Student: The target is a DUF2262 domain-containing protein from Gimesia aquarii, possibly just one domain of it. Its site is an acidic surface of strands, loops and short helical stretches. I'm starting from a 64-residue helical minibinder.

Target: MHDLQWTPDLESWTMMLNNDVFDELEIEVKTDGEADPPTPKQIAAVDMICSLTRADLKTIATLVKTWAEENMEEEDLEEMEAEDFELEIGGVVVPKLRDSEALYFIFTGDSEVDIEHGLGCVCKNGSQFAICDTDYAYMDYDWDAIKELEALFA

Starting binder: RISKDEFFDFAVSVARRHGTDYALEVVKEIRRELPEELSVEAYRRALDYVKRIKRRLERAGAAQ

A model of the two together, with the target as the first chain:
């Protein structure tokens, strides 16, 4: 089902997803640095990624607009059109989480709201979304970092 | 060891001064040549930045 390939320079299993929702989405399934197989939870997260819909993308865009209203100067915000709040998603990271009850994955993408850094979007259990900075995709997820993911949905 | 922020700033600088194709090759080469100096997370962050900016430029009207 999944075309995950070991990618040594990323120390991760990767695949490219093309479907009716995503054009060239790079999925990265993180490891502890060894080419051990993805965990069942990570495979479940990949399944959820492959099942997302355009309605989910609209939900994400709505959340980007809310984030922009909280984080941008009013004069910059006034110049934006509705399409500027769409997140141009190019990548998703599936962390290797220990003892997490929920499944998480972290999108990264291009955004008119932050052209230099882009934006991130954490998905919880395939259905809840929260906007974040892209650094969430590049963290080591130990016990304390898991709490940062949980806090986005508290 | 090269910090995640230092490497990111380096990648930004290379992309701005020399273009995204060159930056992509440089980022990959450093990871390949100095794997003990550059963590996977630092590499990934820089790589994703360069790929994202390249994609943005291609969308902006670079018909190829």
């Amino acid at each position: 089902m999944h075309d995950l390939q070991w990618t040594p320079d990323l120390e991760s299993w990767t695949m490219m997803l093309n479907n009716d929702v995503f054009d060239e989405l790079e999925i990265e399934v993180k490891t502890d640095g060894e080419a051990d197989p993805p965990t069942p939870k990570q495979i479940a997260a990949v399944d959820m990624i492959c099942s997302l819909t355009r309605a989910d993308l609209k939900t994400i865009a709505t959340l980007v607009k809310t984030w922009a209203e909280e984080n941008m100067e009013e004069e910059d915000l006034e110049e934006m059109e509705a399409e500027d709040f769409e997140l141009e998603i190019g990548g998703v990271v599936v962390p290797k989480l220990r003892d997490s009850e929920a499944l998480y994955f972290i999108f990264t993408g291009d955004s008119e709201v932050d052209i230099e850094h882009g934006l991130g979007c954490v998905c919880k259990n395939g259905s809840q979304f929260a906007i974040c900075d892209t650094d969430y995709a590049y963290m080591d997820y130990d016990w304390d970092a898991i709490k940062e993911l949980e806090a986005l949905f508290a | 060891r090269i910090s995640k922020d230092e490497f990111f700033d380096f990648a930004v600088s290379v992309a701005r001064r020399h273009g995204t194709d060159y930056a992509l090759e440089v980022v990959k080469e450093i990871r390949r040549e100095l794997p003990e100096e550059l963590s996977v997370e630092a590499y990934r962050r820089a790589l994703d930045y360069v790929k994202r900016i390249k994609r943005r430029l291609e969308r902006a009207g670079a018909a190829q």

Tutor: All structures and binding effects here are computed, with no experimental test. Every swap is on the binder, and each step is compared with the template, the best design so far.

Student: Step one is E41A and R56Q, in helix 3. Glu41 pairs with target Lys30 and rests on Tyr138; Arg56 pairs with target Asp110 and Glu112. Which way do they push binding?

Tutor: Sharply downward, by prediction. The binder shifts, Ala41 meets target Gly90, and Gln56 grazes Glu11. The lost salt bridges probably helped position the helix.

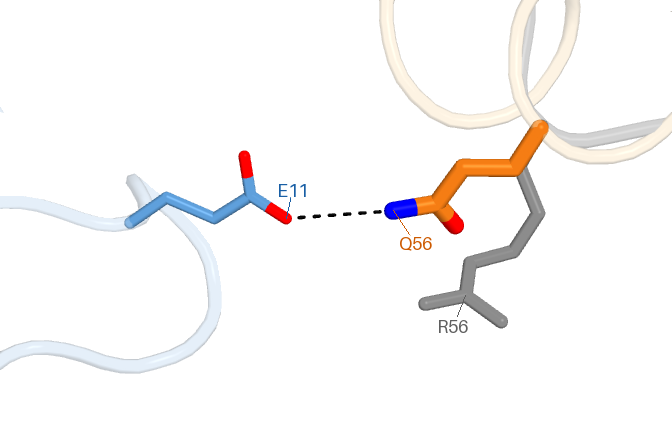
R56Q near target Glu11, with the old binder overlaid, the old side chain gray, the new orange and the target blue. These views use one predicted model apiece and draw its polar contacts as dashes; the text counts only contacts that most of the models share.

Student: I only have budget for improvements. Does R45K qualify? Arg45 pairs with target Asp135 and lies against Tyr138.

Tutor: It qualifies; predicted binding rises, making this the template. Lysine keeps both interactions, so the contacts don't explain the gain.

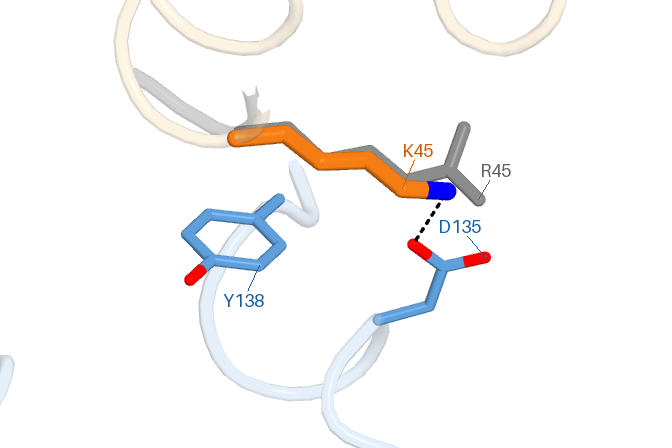
R45K beside target Asp135 and Tyr138.

Student: Should I prioritize R16K, R31Q, R44Q and R59N? On the target, Arg16 grazes Glu116, Arg31 holds Asp9 and Glu11, Arg44 pairs with Glu26 and Glu28, and Arg59 with Asp110.

Tutor: No; predicted binding falls steeply, and no reliable pose emerges. Removing so much positive charge likely hurts against this acidic surface.

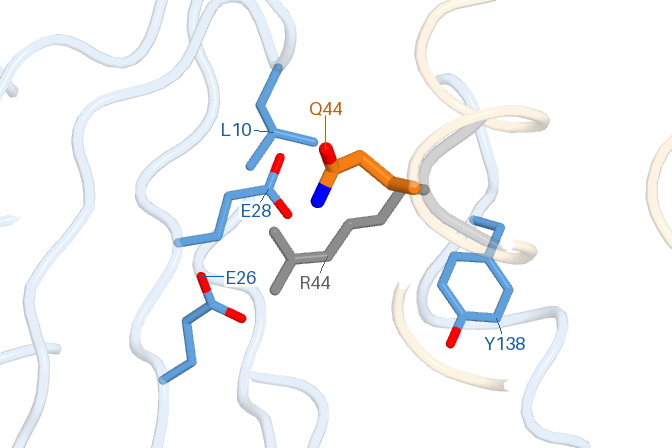
R44Q overlaid on the template's pose, near target Leu10, Glu26, Glu28 and Tyr138.

Student: Where do K4M, D5R, E41Y and R59K send binding? In helix 1, Lys4 hydrogen-bonds to target Tyr138's backbone and Asp5 sits near Asp135. Glu41 and Arg59 still pair with target Lys30 and Asp110.

Tutor: Far downward, in the model. Tyr41 gains a hydrogen bond to target Asp140, but Met4 loses its own, Arg5 finds no steady partner, and Lys59 switches to Glu88. Binder Lys51 also releases target Glu26. The losses may outweigh the gain.

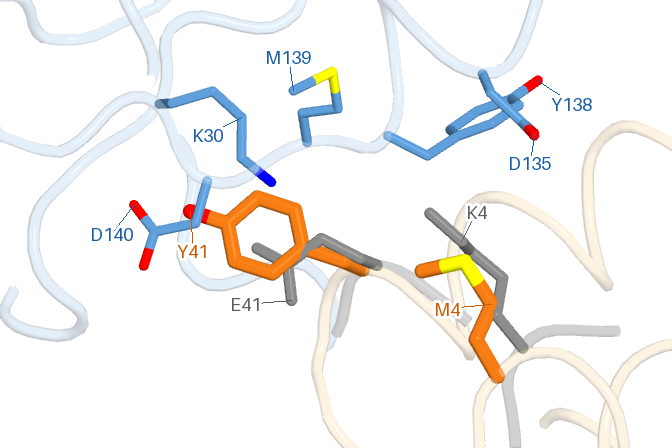
E41Y and K4M near target Lys30, Asp135, Tyr138, Met139 and Asp140.

Student: Do E41N, Y43F, E58R and A63P earn my budget? Glu41 sits near target Asp140 as well as Lys30, Tyr43 hydrogen-bonds to target Asp9 and touches Leu10, and Glu58 and Ala63 have no steady partners.

Tutor: They do; predicted binding improves, and all four enter the template. Asn41 hydrogen-bonds to target Asp140 and Tyr138's backbone, Phe43 keeps its packing, and Arg58 and Pro63 remain free. Binder Lys4 also gains target Asp135. Relieving repulsion at position 41 may help, but no swap is isolated.

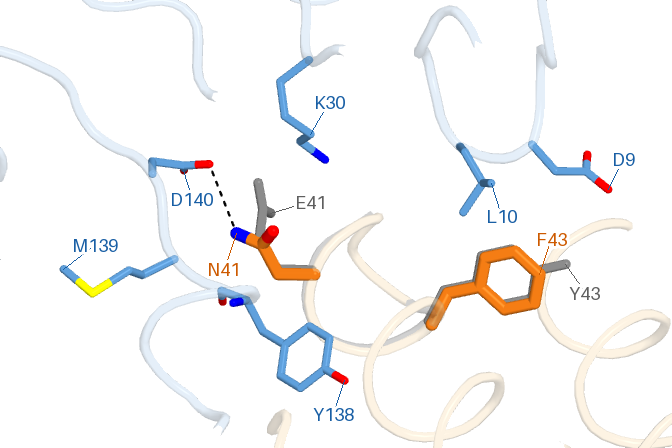
E41N and Y43F near target Asp9, Leu10, Lys30, Tyr138 and Asp140.

Student: Should I prioritize F8L, R44Q, R56I and R59D? Phe8 rests on target Glu116 and His117. The arginines pair with target acids: 44 with Glu26 and Glu28, 56 with Asp110 and Glu112, and 59 with Glu88 and Asp110.

Tutor: No; expected binding drops sharply, with no dependable pose. The arginine salt bridges become impossible, and Asp59 would presumably repel the nearby acids.

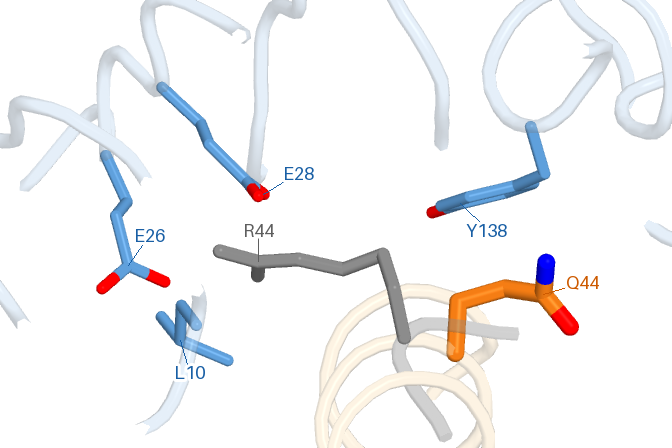
R44Q beside target Leu10, Glu26, Glu28 and Tyr138.

Student: Which way for V12A, R44F, K45E and R55W? Val12 brushes target Glu116, Arg44 and Lys45 hold their acidic partners, and Arg55 hydrogen-bonds to target Asp23's backbone.

Tutor: Steeply downward, by prediction, and the placement is uncertain. Aromatic rings cannot supply arginine's charge, and Glu45 would face target Asp135, so electrostatics is a likely cause.

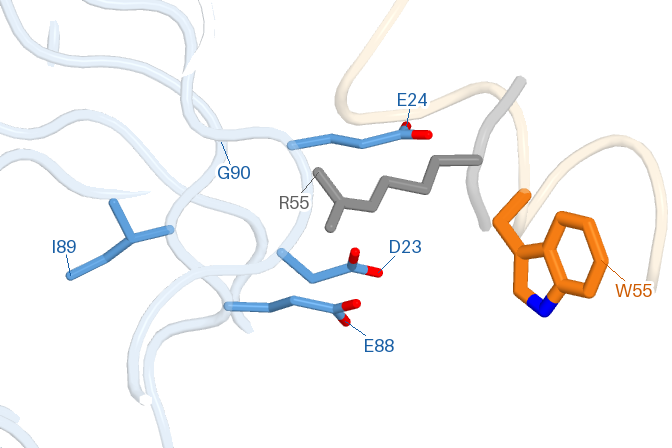
R55W overlaid on the template's pose, near target Asp23, Glu24 and Glu88.

Student: Do K4F, R52F, I53T and R59K qualify? On the target, Lys4 holds Asp135 and Tyr138, Ile53 grazes Ile115, and Arg59 bridges Glu88 and Asp110. Arg52 pairs with Asp110 and hydrogen-bonds to the backbone of Glu116 and His117.

Tutor: They don't; modelled binding is much weaker. Phe4 and Thr53 lack steady contacts, Lys59 keeps only target Glu88, and Phe52 lies on Thr108 and Gly109. Its ring cannot donate arginine's hydrogen bonds, which may loosen the hold on that loop.

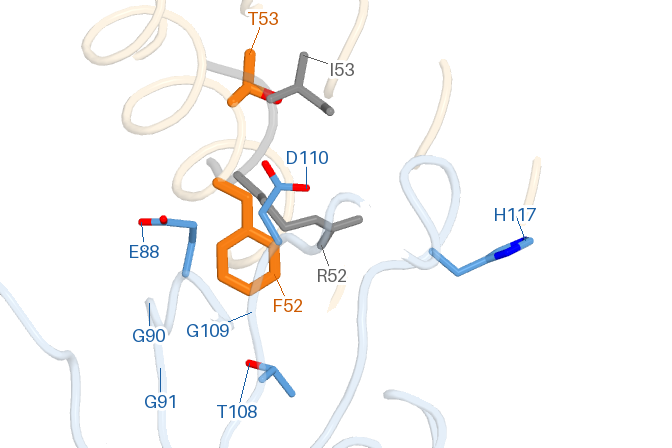
R52F and I53T near target Thr108, Gly109, Asp110 and His117.

Student: Should I prioritize K4I, R32Y, R52Q and R55K? Arg32 skims target Asp9, while Lys4, Arg52 and Arg55 have the partners just described.

Tutor: No; predicted binding falls a long way, without a trustworthy pose. Glutamine can hydrogen-bond but cannot form the salt bridge to target Asp110, one plausible loss among several.

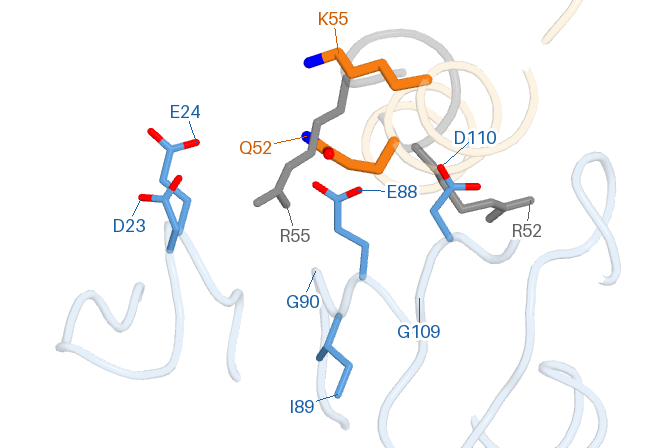
R52Q and R55K overlaid on the template's pose, near target Asp23, Glu88 and Asp110.

Student: Where do K4A, F8Y, K28F and P63A push binding? Lys4 holds target Asp135 and Tyr138, Phe8 lies on target Glu116 and His117, and Lys28 and Pro63 are free.

Tutor: Downward, the model says. Tyr8 hydrogen-bonds to target Glu116's backbone and Phe28 reaches Asp9, but Ala4 has no steady contact. The additions apparently don't repay what is lost.

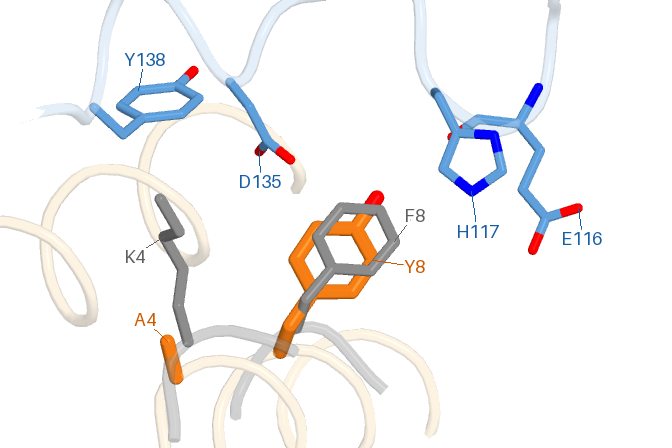
F8Y and K4A near target Glu116, His117, Asp135 and Tyr138.

Student: Are F43Y, K45I, R52E and I53V worth my budget? On the target, Phe43 covers Asp9 and Leu10, Lys45 pairs with Asp135, Arg52 with Asp110, and Ile53 brushes Ile115.

Tutor: They aren't; computed binding drops heavily, and no convincing pose appears. Glu52 would put acid against acid, probably compounding the lost charge at 45.

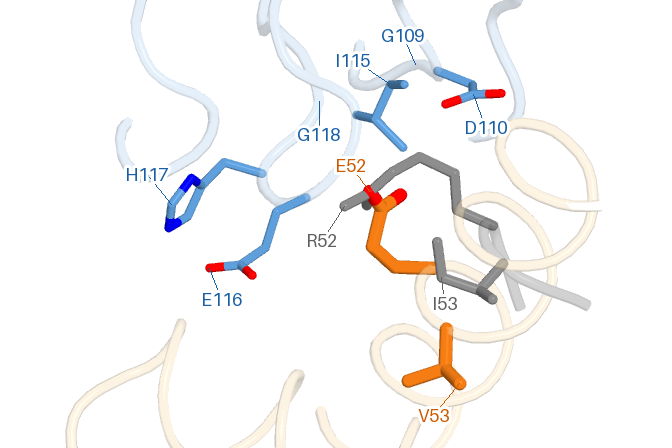
R52E and I53V overlaid on the template's pose, near target Asp110, Ile115, Glu116 and His117.

Student: Should I prioritize A15T and A46G? These alanines, in helices 1 and 3, have no steady target contact.

Tutor: Yes; predicted binding rises, and both join the template. Neither new residue steadily touches the target. Binder Arg52 adds target Gly118 and Asp48 is no longer near target Glu26, although Lys4 and Arg44 each lose a salt bridge. A small helix adjustment is possible, but the cause is unclear.

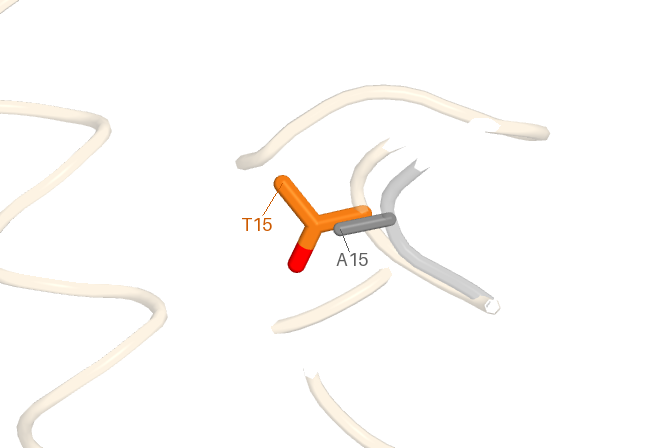
A15T, with no target residue close enough to draw.

Student: Which way for R31M and R52E? Arg31, in helix 2, holds target Asp9 and Glu11; Arg52 holds target Asp110 and the loop around His117.

Tutor: Far downward, by prediction, with no reliable placement. Methionine offers length without charge, and glutamate reverses the charge, so both likely give up anchors.

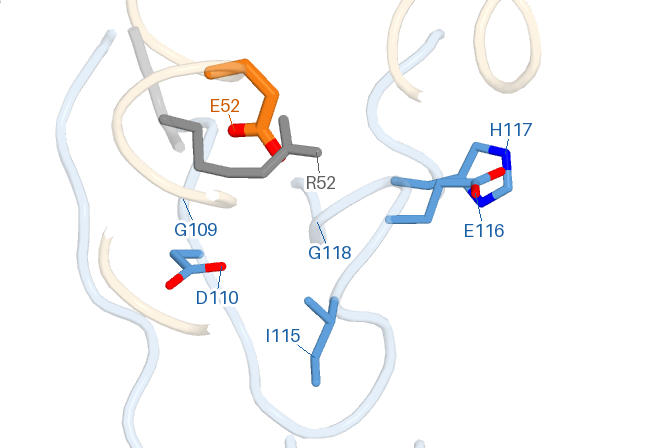
R52E overlaid on the template's pose, near target Asp110, Glu116, His117 and Gly118.

Student: Do F43Y and R56Y qualify? Phe43 covers target Asp9 and Leu10, and Arg56 pairs with target Asp110 and Glu112 while touching Ile115.

Tutor: They don't; expected binding declines. Tyr43 regains its hydrogen bond to target Asp9, but Tyr56 only skims the acids, and binder Arg55 loses its bonds to the backbone of target Asp23 and Glu24. I suspect the lost salt bridges.

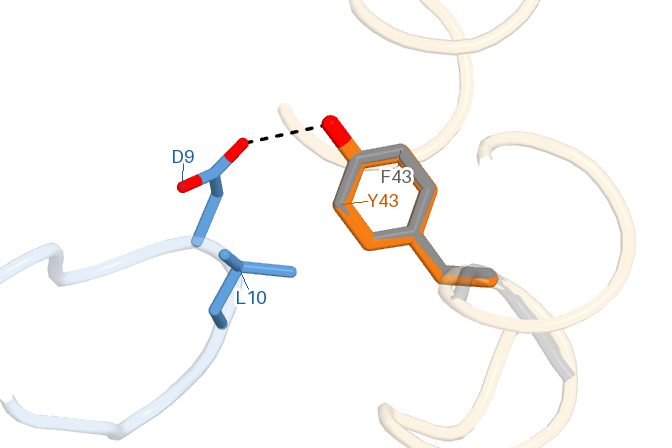
F43Y beside target Asp9 and Leu10.

Student: Should I prioritize F8Y, R44S, K51L and R58Q? On the target, Phe8 touches Glu116 and His117, Arg44 spans Leu10, Glu28 and Tyr138, Lys51 pairs with Glu26, and Arg58 now with Glu24.

Tutor: No; modelled binding falls. Tyr8 bonds to target Glu116's backbone, Ser44 retains only Tyr138, and Leu51 and Gln58 lose their partners. Missing charge pairs again seem responsible.

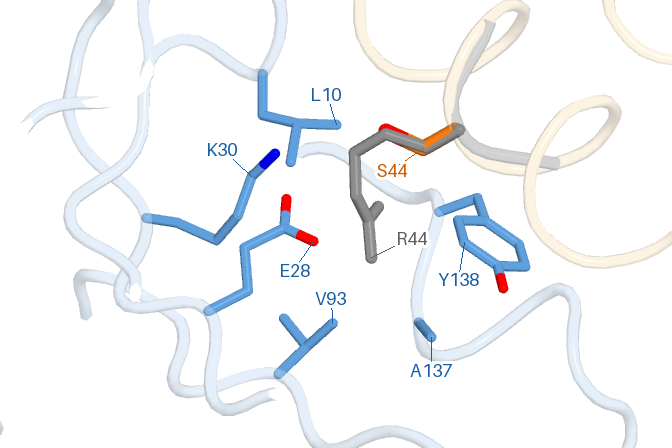
R44S near target Leu10, Glu28, Lys30, Ala137 and Tyr138.

Student: Where does K45L push binding? Lys45 pairs with target Asp135 and lies against Tyr138.

Tutor: Downward, by prediction. Leucine keeps the packing but loses the salt bridge, and binder Lys4 taking up target Asp135 doesn't compensate. This lone swap suggests that position 45 needs charge as well as packing.

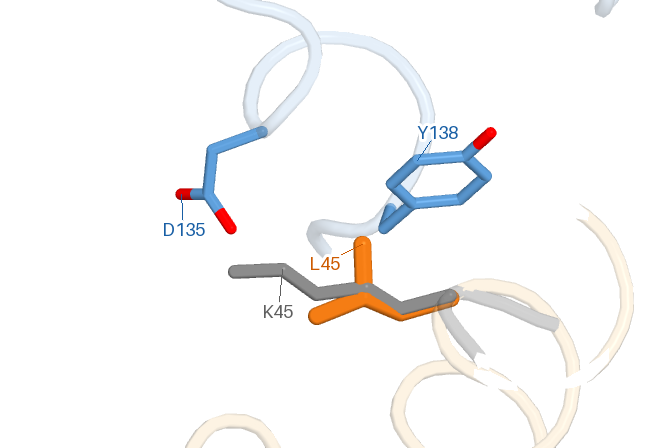
K45L beside target Asp135 and Tyr138.

Student: Which design comes out best?

Tutor: The template from step twelve, carrying A15T, E41N, Y43F, R45K, A46G, E58R and A63P. Its modelled interface is confident, and its predicted binding is far better than the start's.

Final binder: RISKDEFFDFAVSVTRRHGTDYALEVVKEIRRELPEELSVNAFRKGLDYVKRIKRRLRRAGAPQ

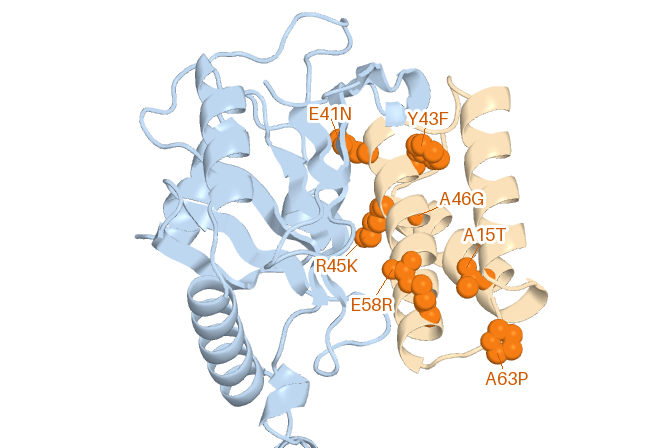
The final complex, with the target pale blue, the binder pale orange and changed side chains as orange spheres.

Student: What does this target want from a binder?

Tutor: The predictions favor long, positive side chains along helix 3. Arg44 meets target Glu28, Lys45 meets Asp135, Lys51 meets Glu26, and Arg58 meets Glu24. Arg52, Arg55, Arg56 and Arg59 cover the region around target Glu88, Asp110 and Glu112, with Arg52 and Arg55 also bonding to backbone. From the other helices, Lys4 reaches target Tyr138 and Arg31 reaches Glu11.

They also favor neutral, polar Asn41 beside target Asp140, and the rings of Phe43 over target Leu10 and Phe8 over His117. They disfavor acids at 45, 52 and 59, and trading salt bridges for hydrophobic bulk. Only position 45 is changed alone, so the other preferences are inferences from grouped swaps.